The target was the DUF3168 domain-containing protein from Campylobacter ureolyticus.

Target sequence: MMIINLVKYLKDNLGIEFYPEIAPKSAKSPCGVYNIINESERISVNLGSFQTDFFIQIDIYTTSYKEAQIFKEKLKNALFGFERPIIALNFKESFEYDEYRLICEFESFE

Starting nanobody, numbered sequentially along the chain: QVQLVESGGGLVQAGGSLRLSCAASGFTSDDGPMGWYRQAPGKQRELVAAILTDGFINYGDSVKGRFTISRGNAKNTVYLQMNSLSVEDTAVYYCARWEWSSSGSGWETVRLYWGQGTQVTVSS

A model of the two together, with the target as the first chain:
């Protein structure tokens, strides 16, 4: 279960809680949110097996710019070291409603 | 053009050691994150070791304590020292590197590049 392993790995490496889809009202900053945007299967001719492709979004919410930049670097480092390759990684940052939001989209497979 | 060139693979007996090298060229930064992944027959590619720009190192669980990643003085080369090898380490080993770029839309994009791979075969 790649997503379960990923979320546990990110919690351990970043030291924050992660929630599916939306952070609850009681969530303490900083916190993370994860979404599986797409999950599909295909036959990998080169591997001779089925491959499951994932398109994932991770959001990190923080209350200061300095904290946001710290977690951006932590997330980049953690994703590079994840047990499955992370490809097509994209980041965007925004500031709304007195919160900094780091938006991270990527693909992986198993 | 960007290039990752692996070397040092081969046949080795169980309990033995090998050292892999990867040289990166054509990248815009000399100190991007680099690492090693491996793929055994019938399995998906998995992390072996990664070394990041700040020197932070991650290992795959199955290789912790046996394998050591290091970066060369020029920072565009990484090494993987593999000790206490077992038949379960038999795989094609791929060098990997991320490179960053910015778009005009406020997004940062990371590309993952792979080498051609080097075969490591551990006989019992």
């Amino acid at each position: 279960m790649m997503i379960i392993n990923l979320v546990k790995y990110l919690k351990d490496n970043l030291g924050i809680e992660f929630y599916p889809e939306i952070a609850p009202k009681s969530a303490k900053s900083p916190c993370g949110v994860y979404n599986i945007i797409n999950e599909s299967e295909r036959i990998s001719v080169n591997l001779g097996s089925f491959q499951t492709d994932f398109f994932i979004q991770i959001d990190i919410y923080t209350t200061s710019y300095k904290e946001a930049q710290i977690f951006k670097e932590k997330l980049k480092n953690a994703l590079f070291g994840f047990e499955r390759p992370i490809i097509a990684l994209n980041f965007k940052e925004s500031f709304e409603y007195d919160e900094y939001r780091l938006i991270c989209e990527f693909e992986s497979f198993e | 053009q960007v290039q990752l060139v692996e070397s040092g693979g081969g046949l080795v007996q169980a309990g033995g050691s090998l050292r892999l090298s990867c040289a990166a060229s054509g990248f815009t930064s000399d100190d991007g994150p680099m690492g090693w992944y491996r793929q055994a027959p019938g399995k998906q590619r998995e992390l072996v070791a990664a070394i990041l720009t700040d020197g932070f190192i991650n290992y795959g669980d199955s290789v912790k304590g046996r394998f050591t990643i290091s970066r060369g003085n020029a920072k565009n080369t990484v090494y993987l020292q593999m000790n206490s090898l077992s038949v379960e380490d038999t795989a094609v080993y791929y060098c990997a590197r991320w490179e960053w770029s910015s778009s005009g839309s406020g997004w940062e994009t990371v590309r993952l590049y792979w080498g051609q791979g080097t075969q490591v075969t551990v006989s019992s």

All structures and binding outcomes here were computational predictions, and none was measured.

## Candidate 1: position 107

Tyrosine in place of Trp107, in the binder's CDR3, ranked worse than the starting sequence. The indole had lain across target Asn90, Phe91, Lys92, Ile103 and Glu105, whereas tyrosine kept only Lys92, and binder Thr109 lost its hydrogen bond to Asn90. The smaller ring apparently could not span these strands.

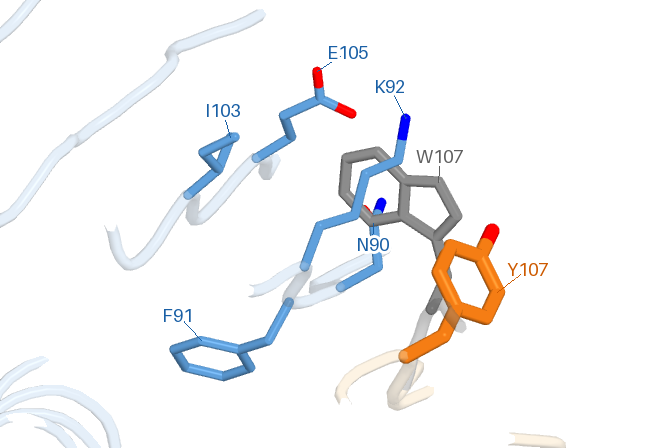
Tyrosine (orange) in place of Trp107 (gray), with target Asn90, Phe91, Lys92, Ile103 and Glu105 in blue. Each close-up shows one of several predicted models, with close polar atoms joined by dashes; the discussion ignores those that don't recur across predictions.

## Candidate 2: position 108

Arginine in place of Glu108 in CDR3 reduced predicted binding. Glutamate had formed a salt bridge with target Lys72 and a main-chain hydrogen bond with target Phe91. Charge repulsion was a plausible cause, but the arginine could not be placed reliably.

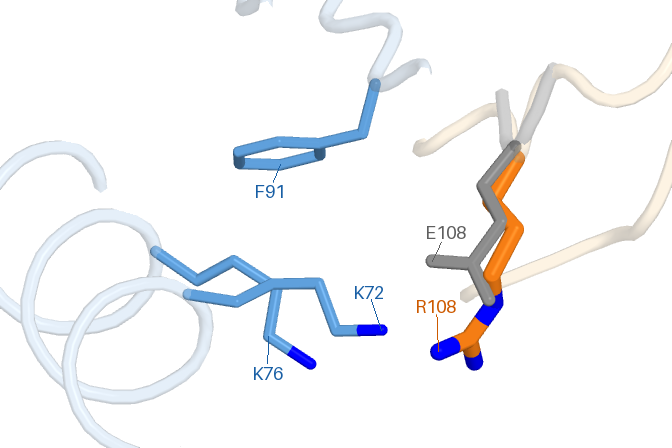
Arginine in place of Glu108, with target Lys72, Lys76 and Phe91.

## Candidate 3: position 105

With arginine in place of Ser105, predicted binding was essentially unchanged, and the parent sequence was kept. Either side chain at this CDR3 position only grazed target Lys92.

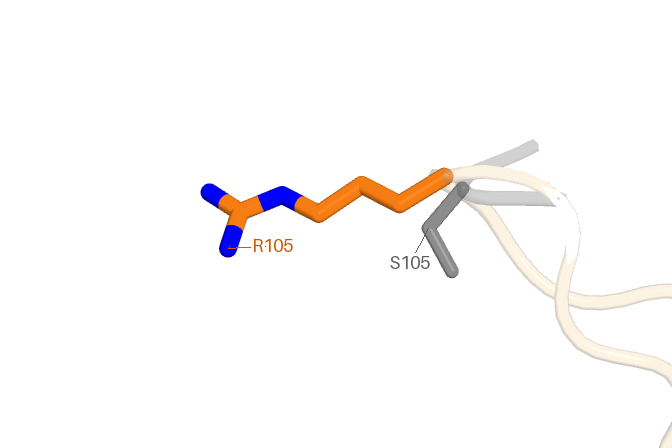
Arginine in place of Ser105, with no target residue near enough to draw.

## Candidate 4: position 107

The calculation disfavored isoleucine in place of Trp107. The new geometry was uncertain, although a short, branched side chain would hardly be expected to cover the surface that the indole had.

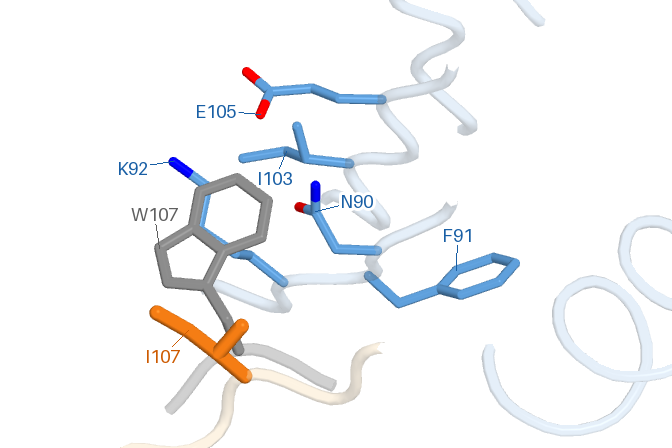
Isoleucine in place of Trp107, with target Asn90, Phe91, Lys92, Ile103 and Glu105.

## Candidate 5: position 35

Alanine in place of Gly35 in CDR1 ranked about the same and was not retained. Glycine had brushed target Phe80, and alanine found no consistent partner. Binder Tyr37 lost its hydrogen bond to the Phe80 backbone, and binder Trp98 its packing against target Leu79 and Ile86, at no evident cost.

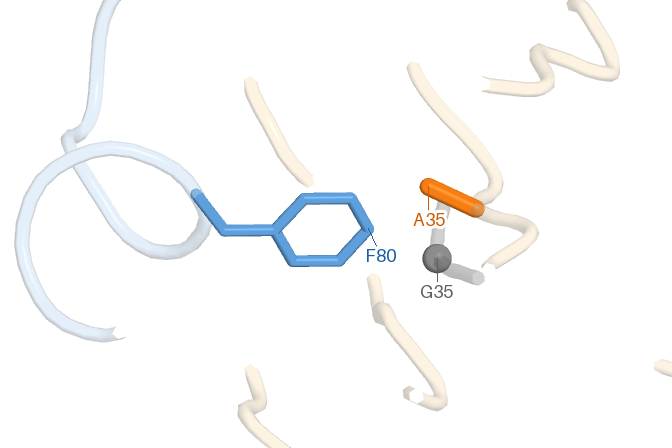
Alanine in place of Gly35, with target Phe80.

## Candidate 6: position 52

Asparagine in place of Leu52 in CDR2 improved predicted binding and entered the parent sequence. Leucine had rested against Asn77 and Phe80 on a target helix. Asparagine kept the Phe80 contact and hydrogen-bonded to Asn77, suggesting that an amide better suited this partly polar spot.

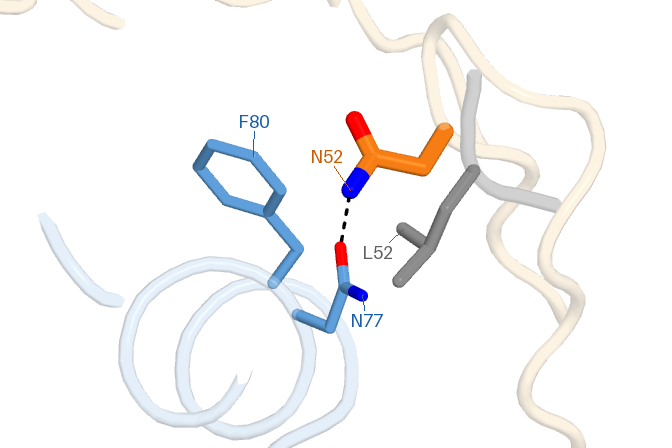
Asparagine in place of Leu52, with target Asn77 and Phe80.

## Candidate 7: position 52

Phenylalanine in place of Asn52 ranked far worse than the new parent sequence. The ring could not reproduce the hydrogen bond to target Asn77 and may have been too bulky beside target Phe80, but its position was too uncertain to tell.

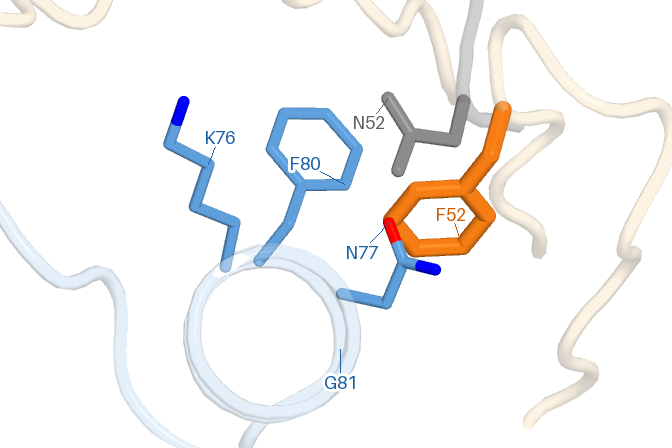
Phenylalanine in place of Asn52, with target Lys76, Asn77, Phe80 and Gly81.

## Candidate 8: position 108

Threonine in place of Glu108 left predicted binding about level, so glutamate stayed. Threonine gave up the salt bridge to target Lys72, but preserved the main-chain bond to target Phe91 and packed against that residue. The negative charge thus seemed dispensable here.

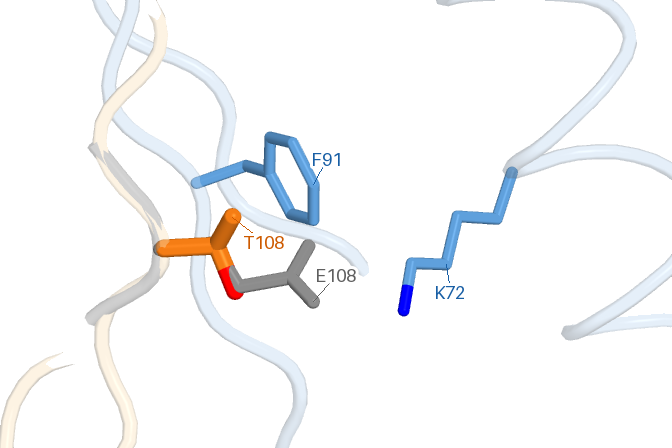
Threonine in place of Glu108, with target Lys72 and Phe91.

## Candidate 9: positions 107 and 108

Leucine in place of Trp107, together with aspartate in place of Glu108, was disfavored by the calculation. Aspartate maintained the bonds to target Lys72 and Phe91, while leucine reached only target Lys92. Among other shifts, binder Thr109 lost its hydrogen bond to target Asn90. The missing indole was the likelier cause, although neither change was tested alone.

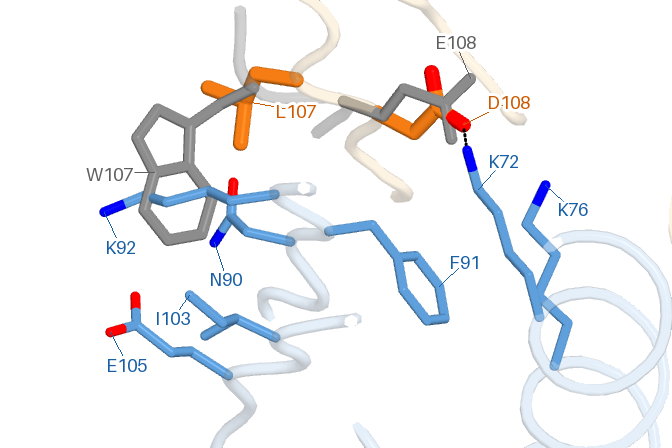
Leucine and aspartate in place of Trp107 and Glu108, with target residues including Lys72, Phe91 and Lys92.

## Candidate 10: position 50

Tryptophan in place of Ala50 in CDR2 made little difference to the ranking and was not kept. It extended alanine's contact with target Phe80 to Gly81, and binder Tyr37 and Trp98 gained hydrogen bonds to the target backbone. However, binder Trp100 came away from target Lys76 and Phe91, perhaps cancelling those gains.

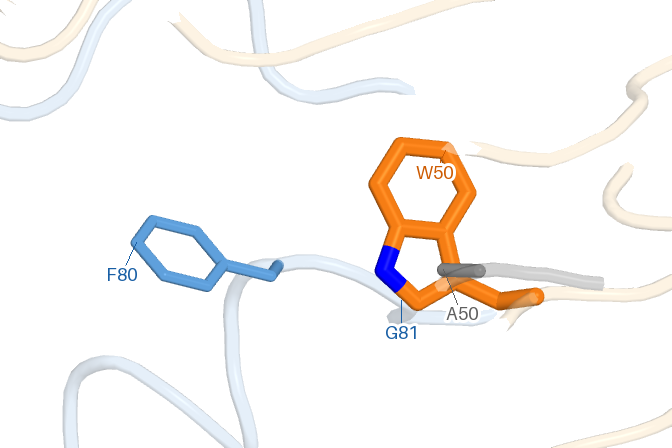
Tryptophan in place of Ala50, with target Phe80 and Gly81.

## Candidate 11: position 107

Tyrosine in place of Trp107, now alongside binder Asn52, again ranked worse. This time it hydrogen-bonded to target Asn90, but that polar contact was apparently no substitute for the indole's broad packing.

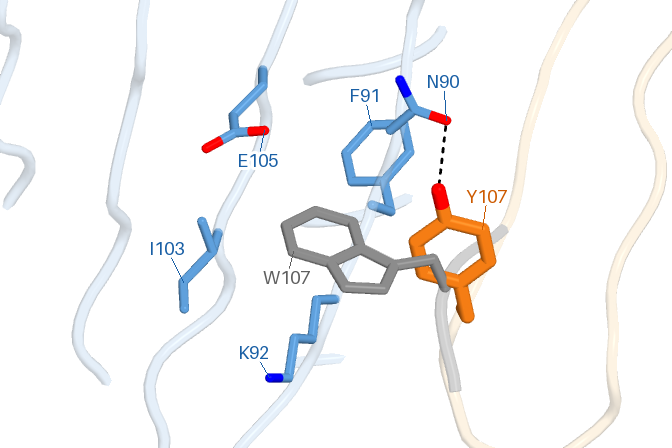
Tyrosine in place of Trp107, with target Asn90, Phe91, Lys92, Ile103 and Glu105.

## Candidate 12: position 98

With methionine in place of Trp98 in CDR3, predicted binding was reduced. Methionine kept the contact with target Phe80 and added Leu89, so local packing did not explain the result. Losses elsewhere may have mattered, including the hydrogen bond from the backbone of binder Arg45 to target Arg84.

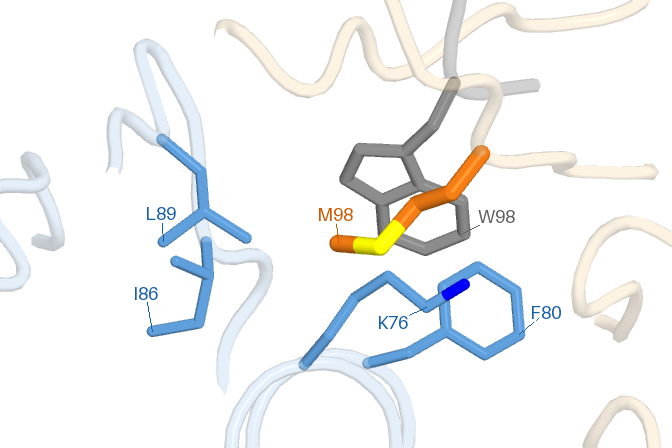
Methionine in place of Trp98, with target Lys76, Phe80, Ile86 and Leu89.

## Candidate 13: position 100

Tyrosine in place of Trp100 in CDR3 was favored by the calculation and joined Asn52 in the parent sequence. Both rings lay against target Lys76 and Phe91, so the contacts offered no clear reason for the gain.

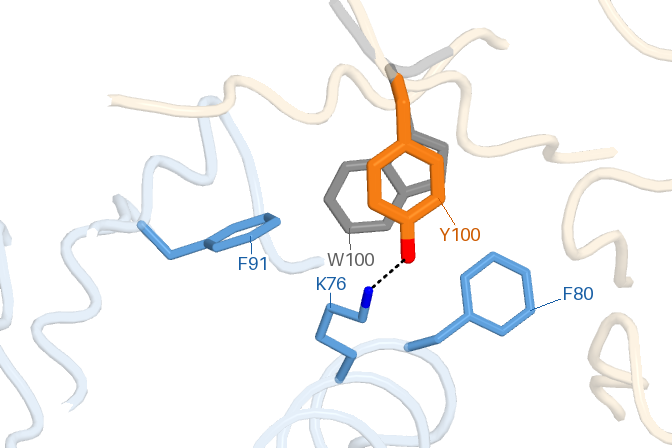
Tyrosine in place of Trp100, with target Lys76, Phe80 and Phe91.

## Candidate 14: position 110

Serine in place of Val110 in CDR3 ranked worse. The main-chain pairing with target Leu89 survived, and the hydroxyl added a hydrogen bond to that residue's backbone. This seemingly did not repay the loss of valine's packing against Leu89 and of the bond from binder Thr109 to target Asn90.

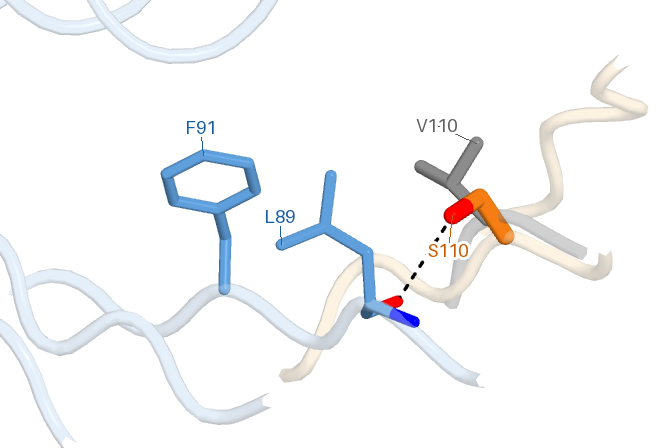
Serine in place of Val110, with target Leu89 and Phe91.

## Candidate 15: positions 107 and 108

Combining tyrosine in place of Trp107 with threonine in place of Glu108 sharply reduced predicted binding. Tyrosine touched only target Lys92, and threonine made a hydrogen bond to target Lys72 instead of a salt bridge. Threonine had been tolerated in an earlier parent sequence, so the charge may have mattered more once the indole was gone.

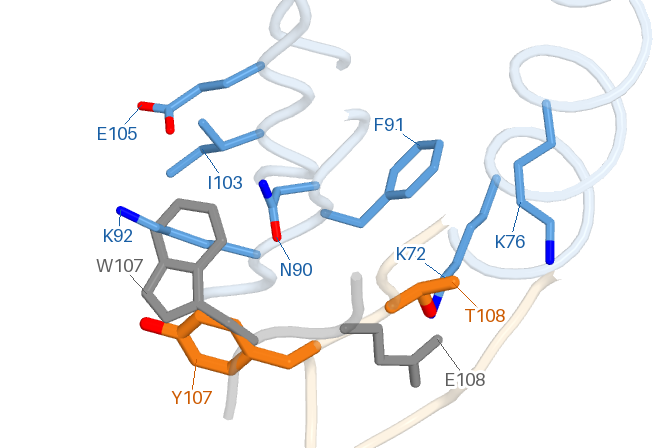
Tyrosine and threonine in place of Trp107 and Glu108, with target residues including Lys72, Phe91 and Lys92.

## Candidate 16: positions 98 and 110

Arginine in place of Trp98, with serine in place of Val110, ranked better, and both were carried forward. Where tryptophan had leaned on target Phe80, arginine hydrogen-bonded to the backbone of target Ile86 and lay against Leu89 in the same loop. Serine traded valine's packing for additional hydrogen bonds to target Leu89 and Asn90. Binder Glu108 gained a salt bridge to target Lys76, while binder Asn52 lost its hydrogen bond to target Asn77.

Since serine alone had been disfavored, arginine made the difference in this setting, perhaps by covering Leu89 while donating a hydrogen bond to the loop. It was never tested with valine at position 110.

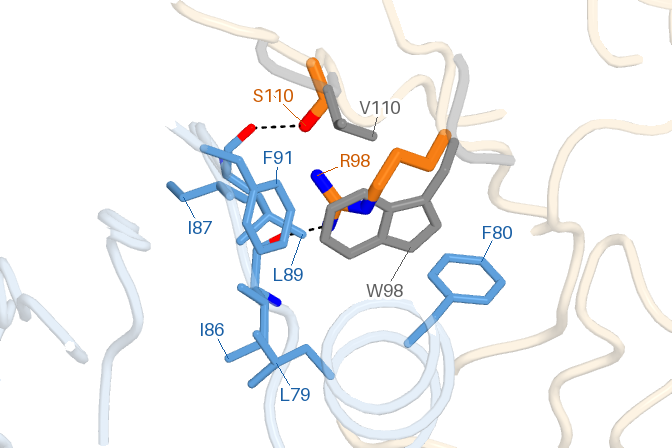
Arginine and serine in place of Trp98 and Val110, with target residues including Phe80, Ile86 and Leu89.

## Candidate 17: position 98

Phenylalanine in place of Arg98 was strongly disfavored by the calculation. The ring nestled against target Phe80, Ile86 and Leu89 but had no donor for the Ile86 backbone, and binder Asn52 and Phe56 lost packing against the target helix. Hydrophobic contact alone appeared insufficient here.

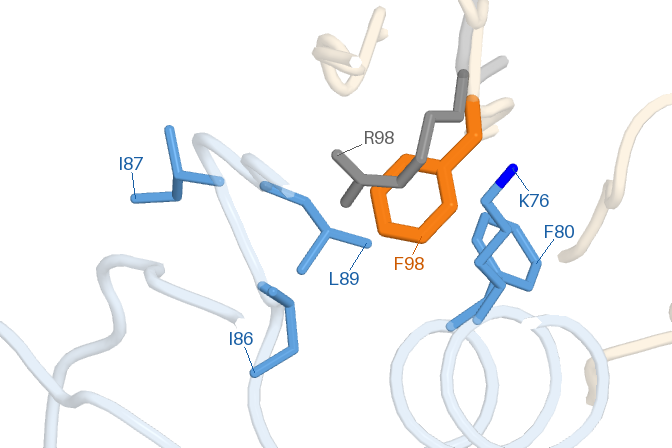
Phenylalanine in place of Arg98, with target residues including Phe80, Ile86 and Leu89.

## Candidate 18: positions 98 and 107

Isoleucine in place of Arg98, paired with aspartate in place of Trp107, reduced predicted binding. Isoleucine met target Phe80 but lost arginine's hold on Ile86 and Leu89, and aspartate retained only target Lys92. Either loss could have contributed.

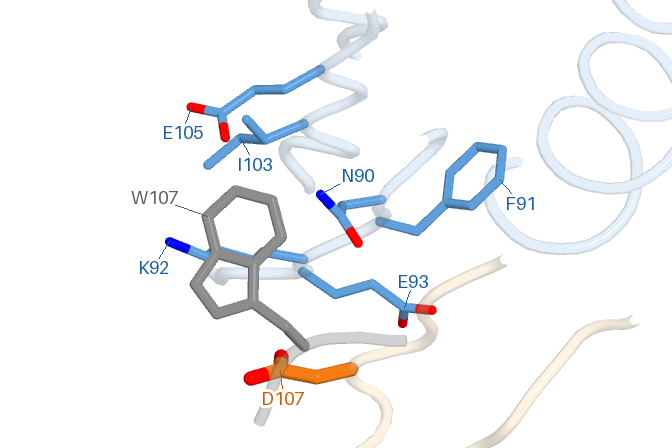
Aspartate in place of Trp107, with target residues including Asn90, Lys92 and Glu105.

## What the predictions favored

The best design was candidate 16, which ranked far better than the start and had a confidently predicted interface. It carried asparagine in place of Leu52, arginine in place of Trp98, tyrosine in place of Trp100 and serine in place of Val110.

Final sequence: QVQLVESGGGLVQAGGSLRLSCAASGFTSDDGPMGWYRQAPGKQRELVAAINTDGFINYGDSVKGRFTISRGNAKNTVYLQMNSLSVEDTAVYYCARREYSSSGSGWETSRLYWGQGTQVTVSS

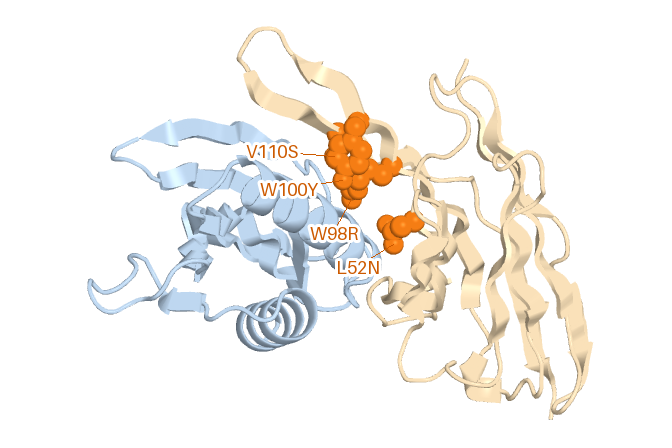
The whole final complex, with the target pale blue, the binder pale orange and the changed side chains as orange spheres.

The predictions favored a CDR3 that paired its backbone with target Phe91 and Leu89 through positions 108 and 110, and laid Trp107 across the adjoining strands. Position 108 suited glutamate, facing target Lys72 and Lys76, although threonine was tolerated as a single change. Position 98 did best with arginine reaching the backbone of target Ile86, and serine at 110 was favored only in its company.

Against the target helix, the preference was for tyrosine at 100 and a small polar asparagine at 52, with binder Pro33 and Ala50 also meeting target Phe80. Framework residues Tyr37, Arg45, Leu47 and Trp114 held the target's stretch from Gly81 to Pro85, but were never varied.

The calculations argued against anything smaller than tryptophan at 107, arginine at 108, phenylalanine at 52, and methionine or phenylalanine at 98. An added hydrogen bond did not by itself ensure better predicted binding, particularly when it cost existing packing.